# Designing a minibinder for a phasin, swap by swap

The target is a phasin family protein from Alphaproteobacteria: MANKNAFAPFEMDFSKMDFTKIFSDYRMPGIDFDSLMAAQRKNIEAVTLANRVAMEGMQAVAQRQAEILRQTMEEASKVAQDLMVQGSPEDRLAKQTDVAKIAMEKALTNMRELSEMVTKSNNEAFSLINKRVADSLEELKKVMQTAPKK

The starting design is a 74-residue minibinder with three helices: SKLKKMFEKMFEKLFELFKKYGPKNPKAGAAFFNVMQLLYQYFEFAAALNDDDDDGEEALEALLEALEEELEED

In silico complex, binder last:
């Protein structure tokens, strides 16, 4: 019962497509290699640039994350010193509560900043490939519109 | 996943059109092959970023469906 042709596998494992095999299996002696090479060059340029943008974005996020961590440790150290010199136990508890609230607000703000940086970087990188896909579909539509319709 | 299923359906539709129209038109064959390969790159990129931007993906799916509908009228 495991009889599946090669093209049913689009449901099995999309992530390991072999376009060399597809080209070989469906070779078209009349395929327009000039058109194919021009389109492939544009694809490579778009994907290469998108990957570069994504990598630069990840580097920026990692740098900002490291800065936030350093700042948080410095602030925590100063707060710990201030709590050590406070007076009564009731005064220390009240100050600890205030410090915890401020730390929570800063953590949430930092998390939002990092999330926005990731989203912005991903959107920039993604838009480069998305534009190329849309352009490629328009090129395909034009080819089909100018071809013999029979 | 939702992303994987969407791209599998889009790719299957495009592959059927490739098989149908590619042998009849050398430029169409090249264009279909290129779009299939690029759609695969799009999927890999979206999956690697763990991106759930439904607007971009829906726009691409709509373009593919419009193309398929136009070709069926021919």
């Amino acid at each position: 019962m495991a009889n599946k042709n090669a093209f049913a596998p689009f449901e099995m494992d999309f992530s390991k497509m072999d376009f060399t095999k597809i080209f070989s299996d469906y070779r078209m002696p009349g395929i327009d290699f000039d058109s194919l090479m021009a389109a492939q060059r544009k694809n490579i340029e778009a994907v290469t640039l998108a990957n570069r943008v994504a990598m630069e974005g990840m580097q920026a996020v990692a740098q900002r994350q490291a800065e936030i961590l350093r700042q948080t440790m410095e602030e925590a150290s100063k707060v710990a010193q201030d709590l050590m010199v406070q007076g009564s136990p009731e005064d220390r508890l009240a100050k600890q509560t205030d410090v915890a609230k401020i730390a929570m607000e800063k953590a949430l703000t930092n998390m939002r900043e990092l999330s926005e940086m990731v989203t912005k970087s991903n959107n920039e990188a993604f838009s480069l490939i998305n534009k190329r896909v849309a352009d490629s579909l328009e090129e395909l539509k034009k080819v089909m519109q100018t071809a013999p319709k029979k | 996943s939702k992303l994987k299923k969407m791209f599998e359906k889009m790719f299957e539709k495009l592959f059927e059109l490739f098989k149908k129209y590619g042998p009849k038109n050398p430029k169409a064959g090249a264009a279909f092959f290129n779009v299939m390969q690029l759609l695969y790159q799009y999927f890999e990129f979206a999956a690697a970023l763990n991106d759930d931007d439904d607007d971009g993906e829906e726009a691409l799916e709509a373009l593919l469906e419009a193309l398929e509908e136009e070709l069926e009228e021919d």

The site combines the target's N-terminal loops and helices, roughly F14 to A54, with a helical stretch from T119 to M144. Binder helix 2 runs along it, flanked by helices 1 and 3. All structures and binding effects here are predicted by a model, and none is an experimental result.

Every swap is in the binder, and each mutant is built from and compared with the best design so far.

## 1. What does F15→Y/Y42→F/F45→E do?

Predicted affinity falls. In helix 2, F45 lies among the target's A50, N51, A54, A125, F126 and I129. Glutamate leaves this largely nonpolar patch for target E11, and the binder shifts. In helix 1, Y15 loses the hold on target F7 and Y26, whereas F42 keeps its neighbors. Putting a charge at 45 is a plausible cause, though the swaps are not tested separately.

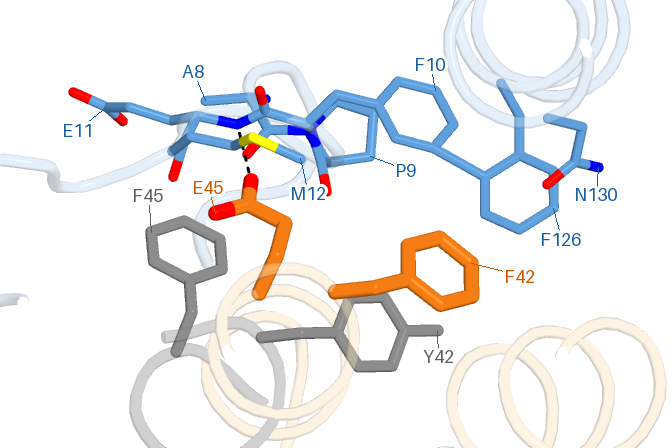
F45→E and Y42→F near target E11, F126 and N130, with the old binder overlaid on the new pose, old side chains in gray, new ones in orange and target residues in blue. Only one of the repeated predictions is pictured each time, with dashes for its possible hydrogen bonds; the text goes by what most predictions agree on, which may be fewer bonds.

## 2. How does F15→M/P26→F/L60→H fare?

This mutant is computed to be unfavorable. M15 keeps target Y26 but loses target F7. At the start of helix 2, F26 trades the target's I31 for P29 and retains the backbone hydrogen bond to its D32. In helix 3, the more polar H60 leaves target V133 for F126. The lost nonpolar contacts may outweigh the new ones.

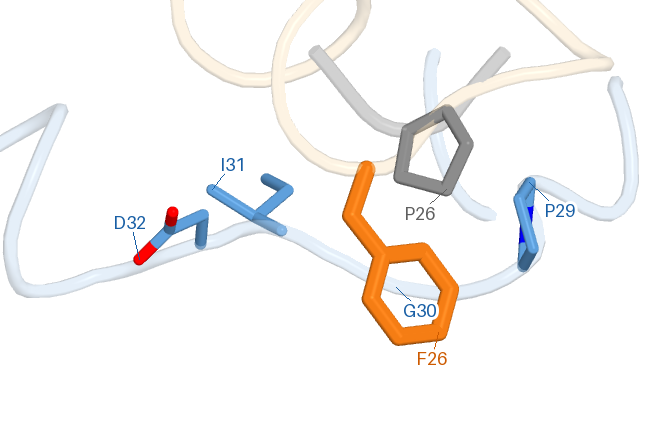
P26→F beside target P29, G30, I31 and D32.

## 3. What follows from K4→L/A30→R/E70→A?

Together these swaps are expected to reduce affinity. A30 in helix 2 rests against target I31 and L36, while the long, charged arginine only grazes target S35 and L36. A70 in helix 3 still touches target K141 but cannot form glutamate's salt bridge. Position 4 stays peripheral, so the other two changes are likelier explanations.

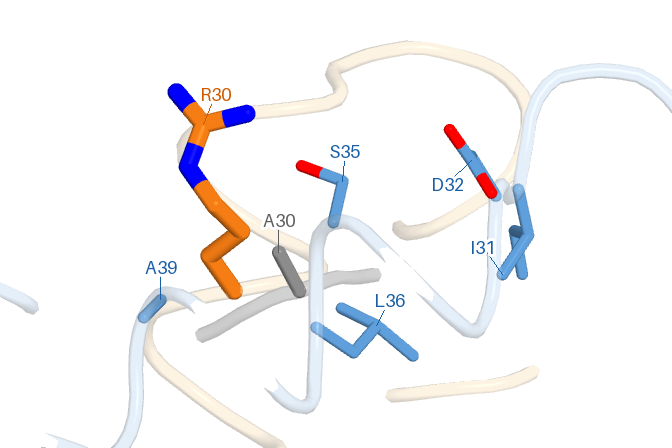
A30→R among target I31, D32, S35, L36 and A39.

## 4. What is the effect of K4→R/F32→L/Y42→P?

The combination is predicted to be severely damaging. P42 loses tyrosine's contacts with target F126 and I129, and proline, lacking a backbone NH, probably distorts helix 2. L32 keeps target L140 but loses M144, and R4 finds no lasting partner. The proline is the leading suspect.

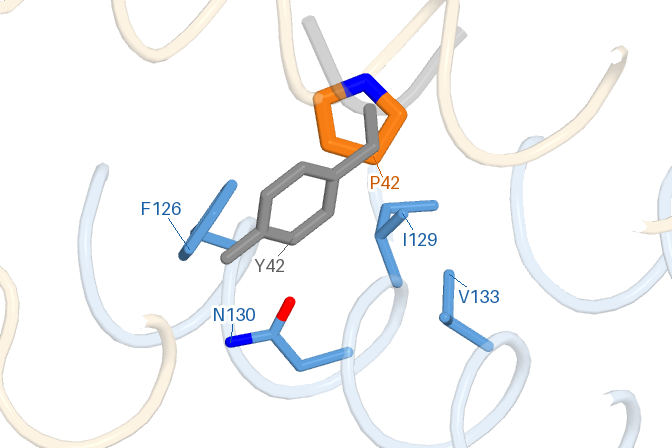
Y42→P opposite target F126, I129, N130 and V133.

## 5. Where does K27→W/A28→T/L38→F lead?

The mutant is predicted to be strongly deleterious, and the model cannot place it reliably. In the starting helix 2, K27 meets target D32, A28 skims target L140, V143 and M144, and L38 fits between target N43, R132 and V133. All three swaps add bulk, so crowding is possible, but there are no trustworthy new contacts to confirm it.

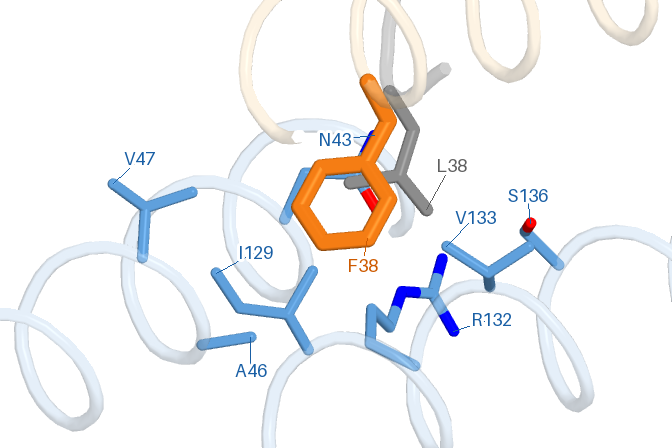
L38→F with target N43, I129, R132, V133 and S136.

## 6. What about F32→I alone?

This swap is predicted to be neutral, and the starting design stays in place. Phenylalanine lies against target L140 and M144, which the smaller isoleucine only brushes. The ring appears dispensable when the replacement is still hydrophobic, which adds to the suspicion on proline in mutant 4.

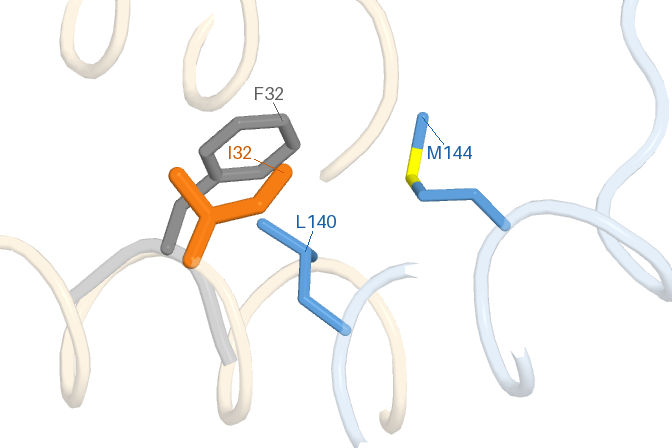
F32→I beside target L140 and M144.

## 7. What comes of Q37→R/F43→I/L49→V?

Predicted affinity drops with these helix 2 swaps. R37 preserves glutamine's hydrogen bond to target Q40 but loses contact with target F19. I43 no longer reaches target F14, and V49 moves from target N122 to F126. Reduced cover of the two N-terminal phenylalanines may account for the loss.

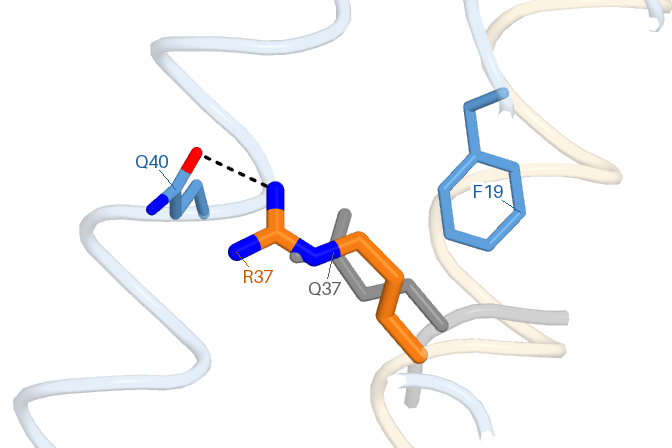
Q37→R near target F19 and Q40.

## 8. And what about Q37→L alone?

The swap is expected to enhance affinity, and this mutant becomes the best design so far. Leucine gives up the hydrogen bond to target Q40 yet lies against both that residue and target F19. Elsewhere, binder F18 gains target I31, and binder Y42 forms a hydrogen bond to target N130.

Because the swap is isolated, the predicted gain belongs to it. Nonpolar packing beside the target's F19 seems to be worth more than the hydrogen bond, which also fits the arginine result.

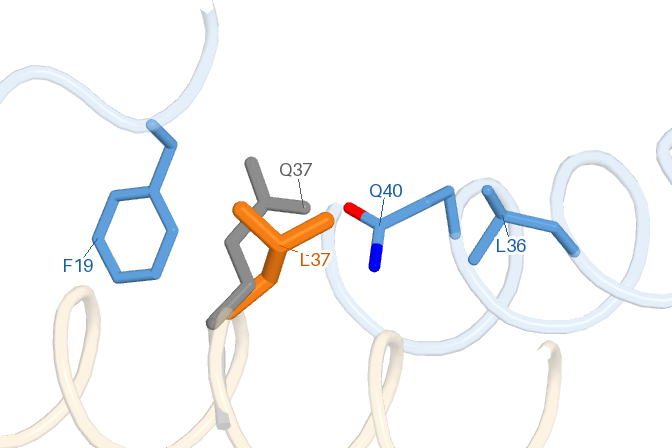
Q37→L among target F19, L36 and Q40.

## 9. How does E12→S/F18→Y/L38→I compare?

These swaps are predicted to be tolerated, without an advance, and are not kept. I38 preserves leucine's contacts with target N43, R132 and V133, as might be expected of a similarly sized aliphatic side chain. In helix 1, S12 lets go of target F10, while Y18 loses target M28 and only grazes I31. Those losses appear to cost little.

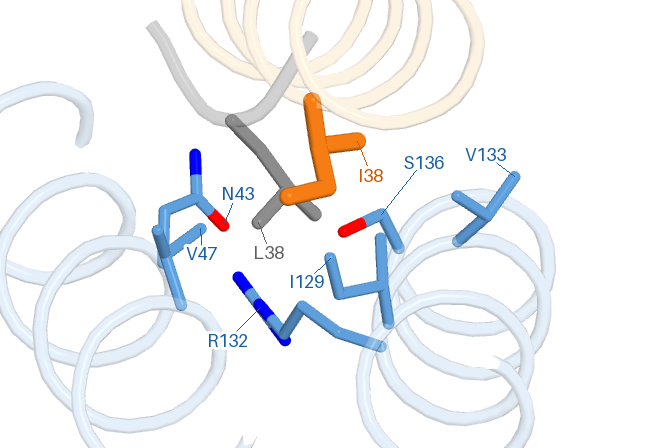
L38→I among target N43, R132, V133 and S136.

## 10. What happens with P26→H/A30→R/L38→V?

Predicted affinity falls sharply, and the binder changes position. H26 stays by target G30 and I31 but loses the backbone hydrogen bond to D32. R30 also loses target D32, keeping only L36, and the shorter V38 no longer reaches target R132. Arginine at 30 has now appeared in two unfavorable mutants, though never alone.

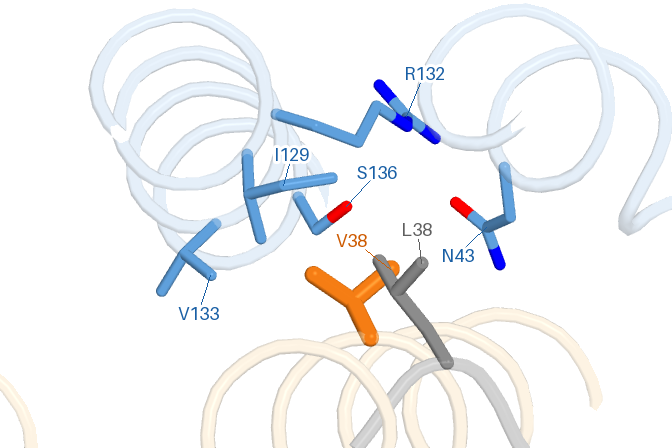
L38→V with target N43, R132, V133 and S136.

## 11. What does P26→K/A46→V/D74→Y bring?

The trio is computed to be favorable and joins Q37→L in the best design so far. K26 spans the target loop from P29 to D32 and keeps the backbone hydrogen bond. Lysine's long chain can lie along a loop, and its charge may suit the nearby aspartate. At the C-terminus, where D74 had no stable partner, tyrosine reaches the nonpolar target M144. V46 has less contact with target F126 than alanine had. Positions 26 and 74 thus offer the likelier gains, but neither is isolated.

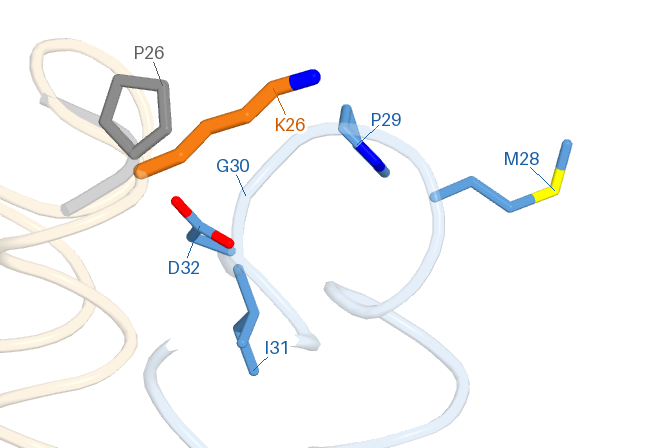
P26→K along the target loop from M28 to D32.

## 12. What results from A30→Q/Y42→S/G56→I?

This mutant is expected to reduce affinity greatly, and the pose moves. Q30 forms a hydrogen bond to target S35 but loses target D32. S42 gives up the hydrogen bond to target N130 and only skims I129. New contacts from I56 to target N122 and F126 do not compensate. Enlarging position 30 may displace the helix, while shrinking 42 removes a broad packing surface.

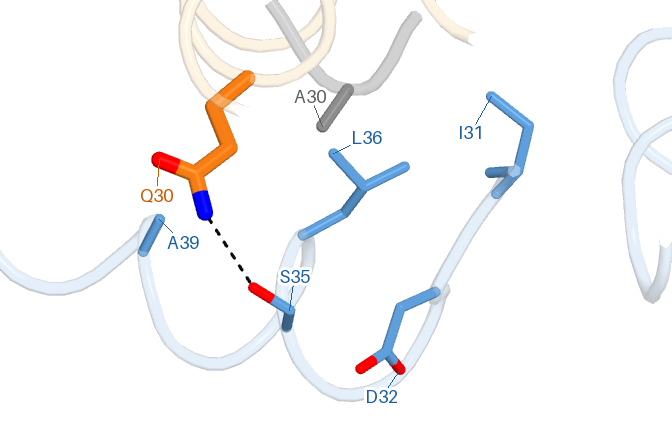
A30→Q among target I31, D32, S35, L36 and A39.

## 13. How does F32→N/F33→Y/Q41→K turn out?

The change is predicted to be highly damaging, with no dependable binding arrangement. Beforehand, F32 covers target L140 and M144, F33 nestles among target F19, I22, F23 and L36, and Q41 lightly meets the target helix around I44. An amide and a hydroxyl plausibly suit the two hydrophobic patches poorly, but the individual effects are unknown.

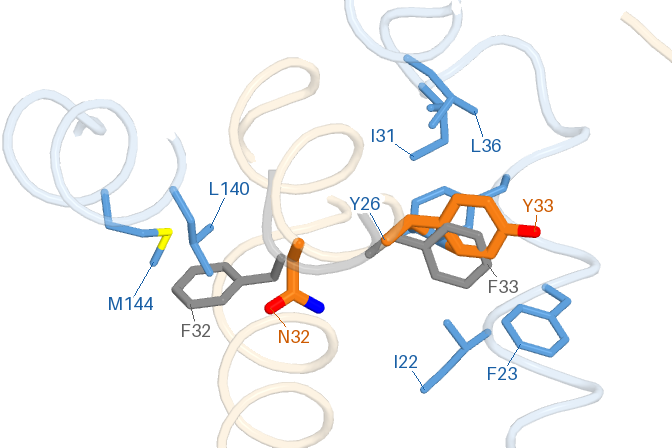
F33→Y and F32→N with target I22, F23, L36, L140 and M144.

## 14. Does A59→G change anything?

Predicted affinity holds steady, and the swap is not adopted. Glycine removes the methyl group with which this helix 3 position touches target F126, apparently a minor contact.

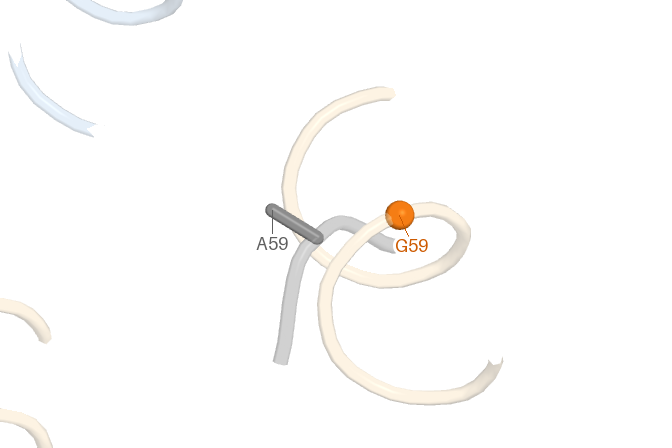
A59→G, with the old binder overlaid on the new pose and no target residue close enough to draw.

## 15. Does A66→Q make a difference?

It is predicted to be neutral, so alanine stays. Neither side chain at this helix 3 position makes lasting contact with the target, leaving the added amide little to contribute.

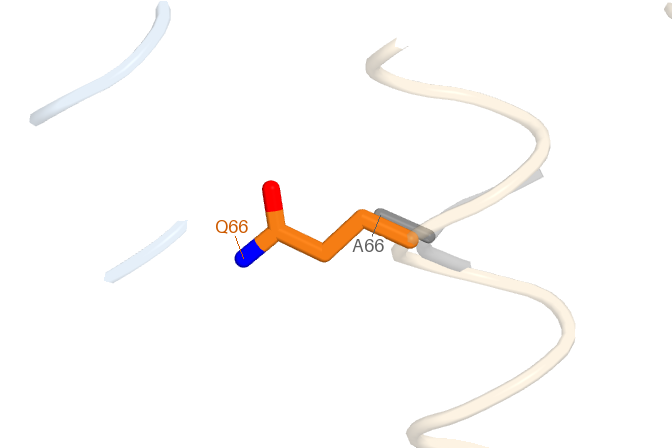
A66→Q, with no target residue near enough to show.

## 16. What does F18→Y/Y21→M/Y40→S do?

This set is computed to be strongly unfavorable. Y18 keeps target I31 but loses target Y26, and M21 retains the contact with target M144. In helix 2, S40 abandons target F14 and only brushes F19. Since F18→Y is part of the tolerated mutant 9, losing the ring at 40 is a reasonable suspect, although that earlier background differs and M21 may contribute.

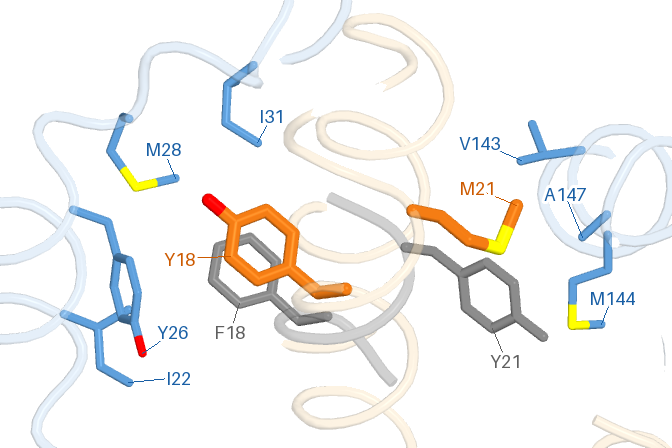
F18→Y and Y21→M near target Y26, M28, I31 and M144.

## 17. What is the effect of E65→S?

The swap is predicted to be tolerated but brings no gain and is not kept. Neither glutamate nor serine engages the target steadily from this spot in helix 3, which is consistent with the charge mattering little.

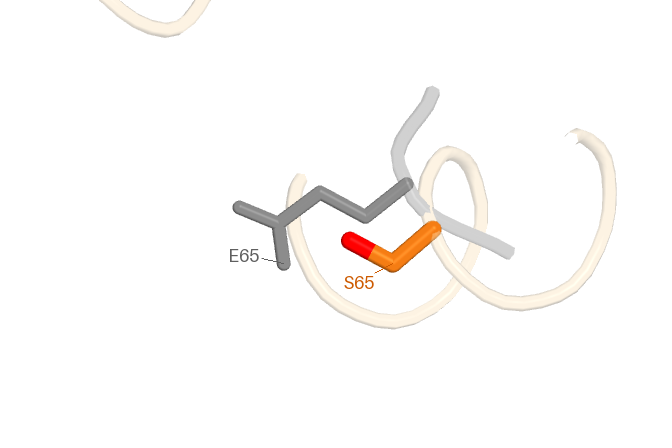
E65→S, with no target residue within drawing range.

## What this target wants

The best design overall is mutant 11, which carries P26→K/Q37→L/A46→V/D74→Y. It has a confidently modelled interface and higher predicted affinity than the start.

Its sequence is: SKLKKMFEKMFEKLFELFKKYGPKNKKAGAAFFNVMLLLYQYFEFVAALNDDDDDGEEALEALLEALEEELEEY

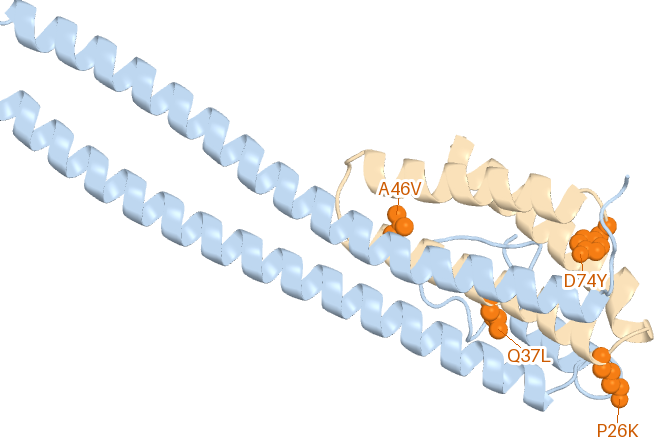
The final complex, with the target in pale blue, the binder in pale orange and side chains that differ from the start as orange spheres.

The predictions favor a largely hydrophobic face on binder helix 2. The clearest preference is for leucine over glutamine at 37, beside target F19. The remaining preferences rest mostly on combined swaps. They point to aromatic side chains at binder positions 33, 40, 42 and 45, facing the target's F23, F14, I129 and F126 respectively. Binder position 38 accepts leucine or isoleucine against target V133, and 32 accepts phenylalanine or isoleucine near target L140.

Around this core, the favored design has a small alanine at 30, a lysine at 26 whose backbone bonds to target D32, and a tyrosine at 74 against target M144. It also retains hydrogen bonds from binder N34 to target N43 and S136, and the salt bridge from binder E70 to target K141. Binder positions 59, 65 and 66 appear permissive.

The predictions discourage long polar side chains at 30, charge at 37 or 45, proline within helix 2, serine in place of the tyrosines at 40 and 42, and added polarity at 32 and 33.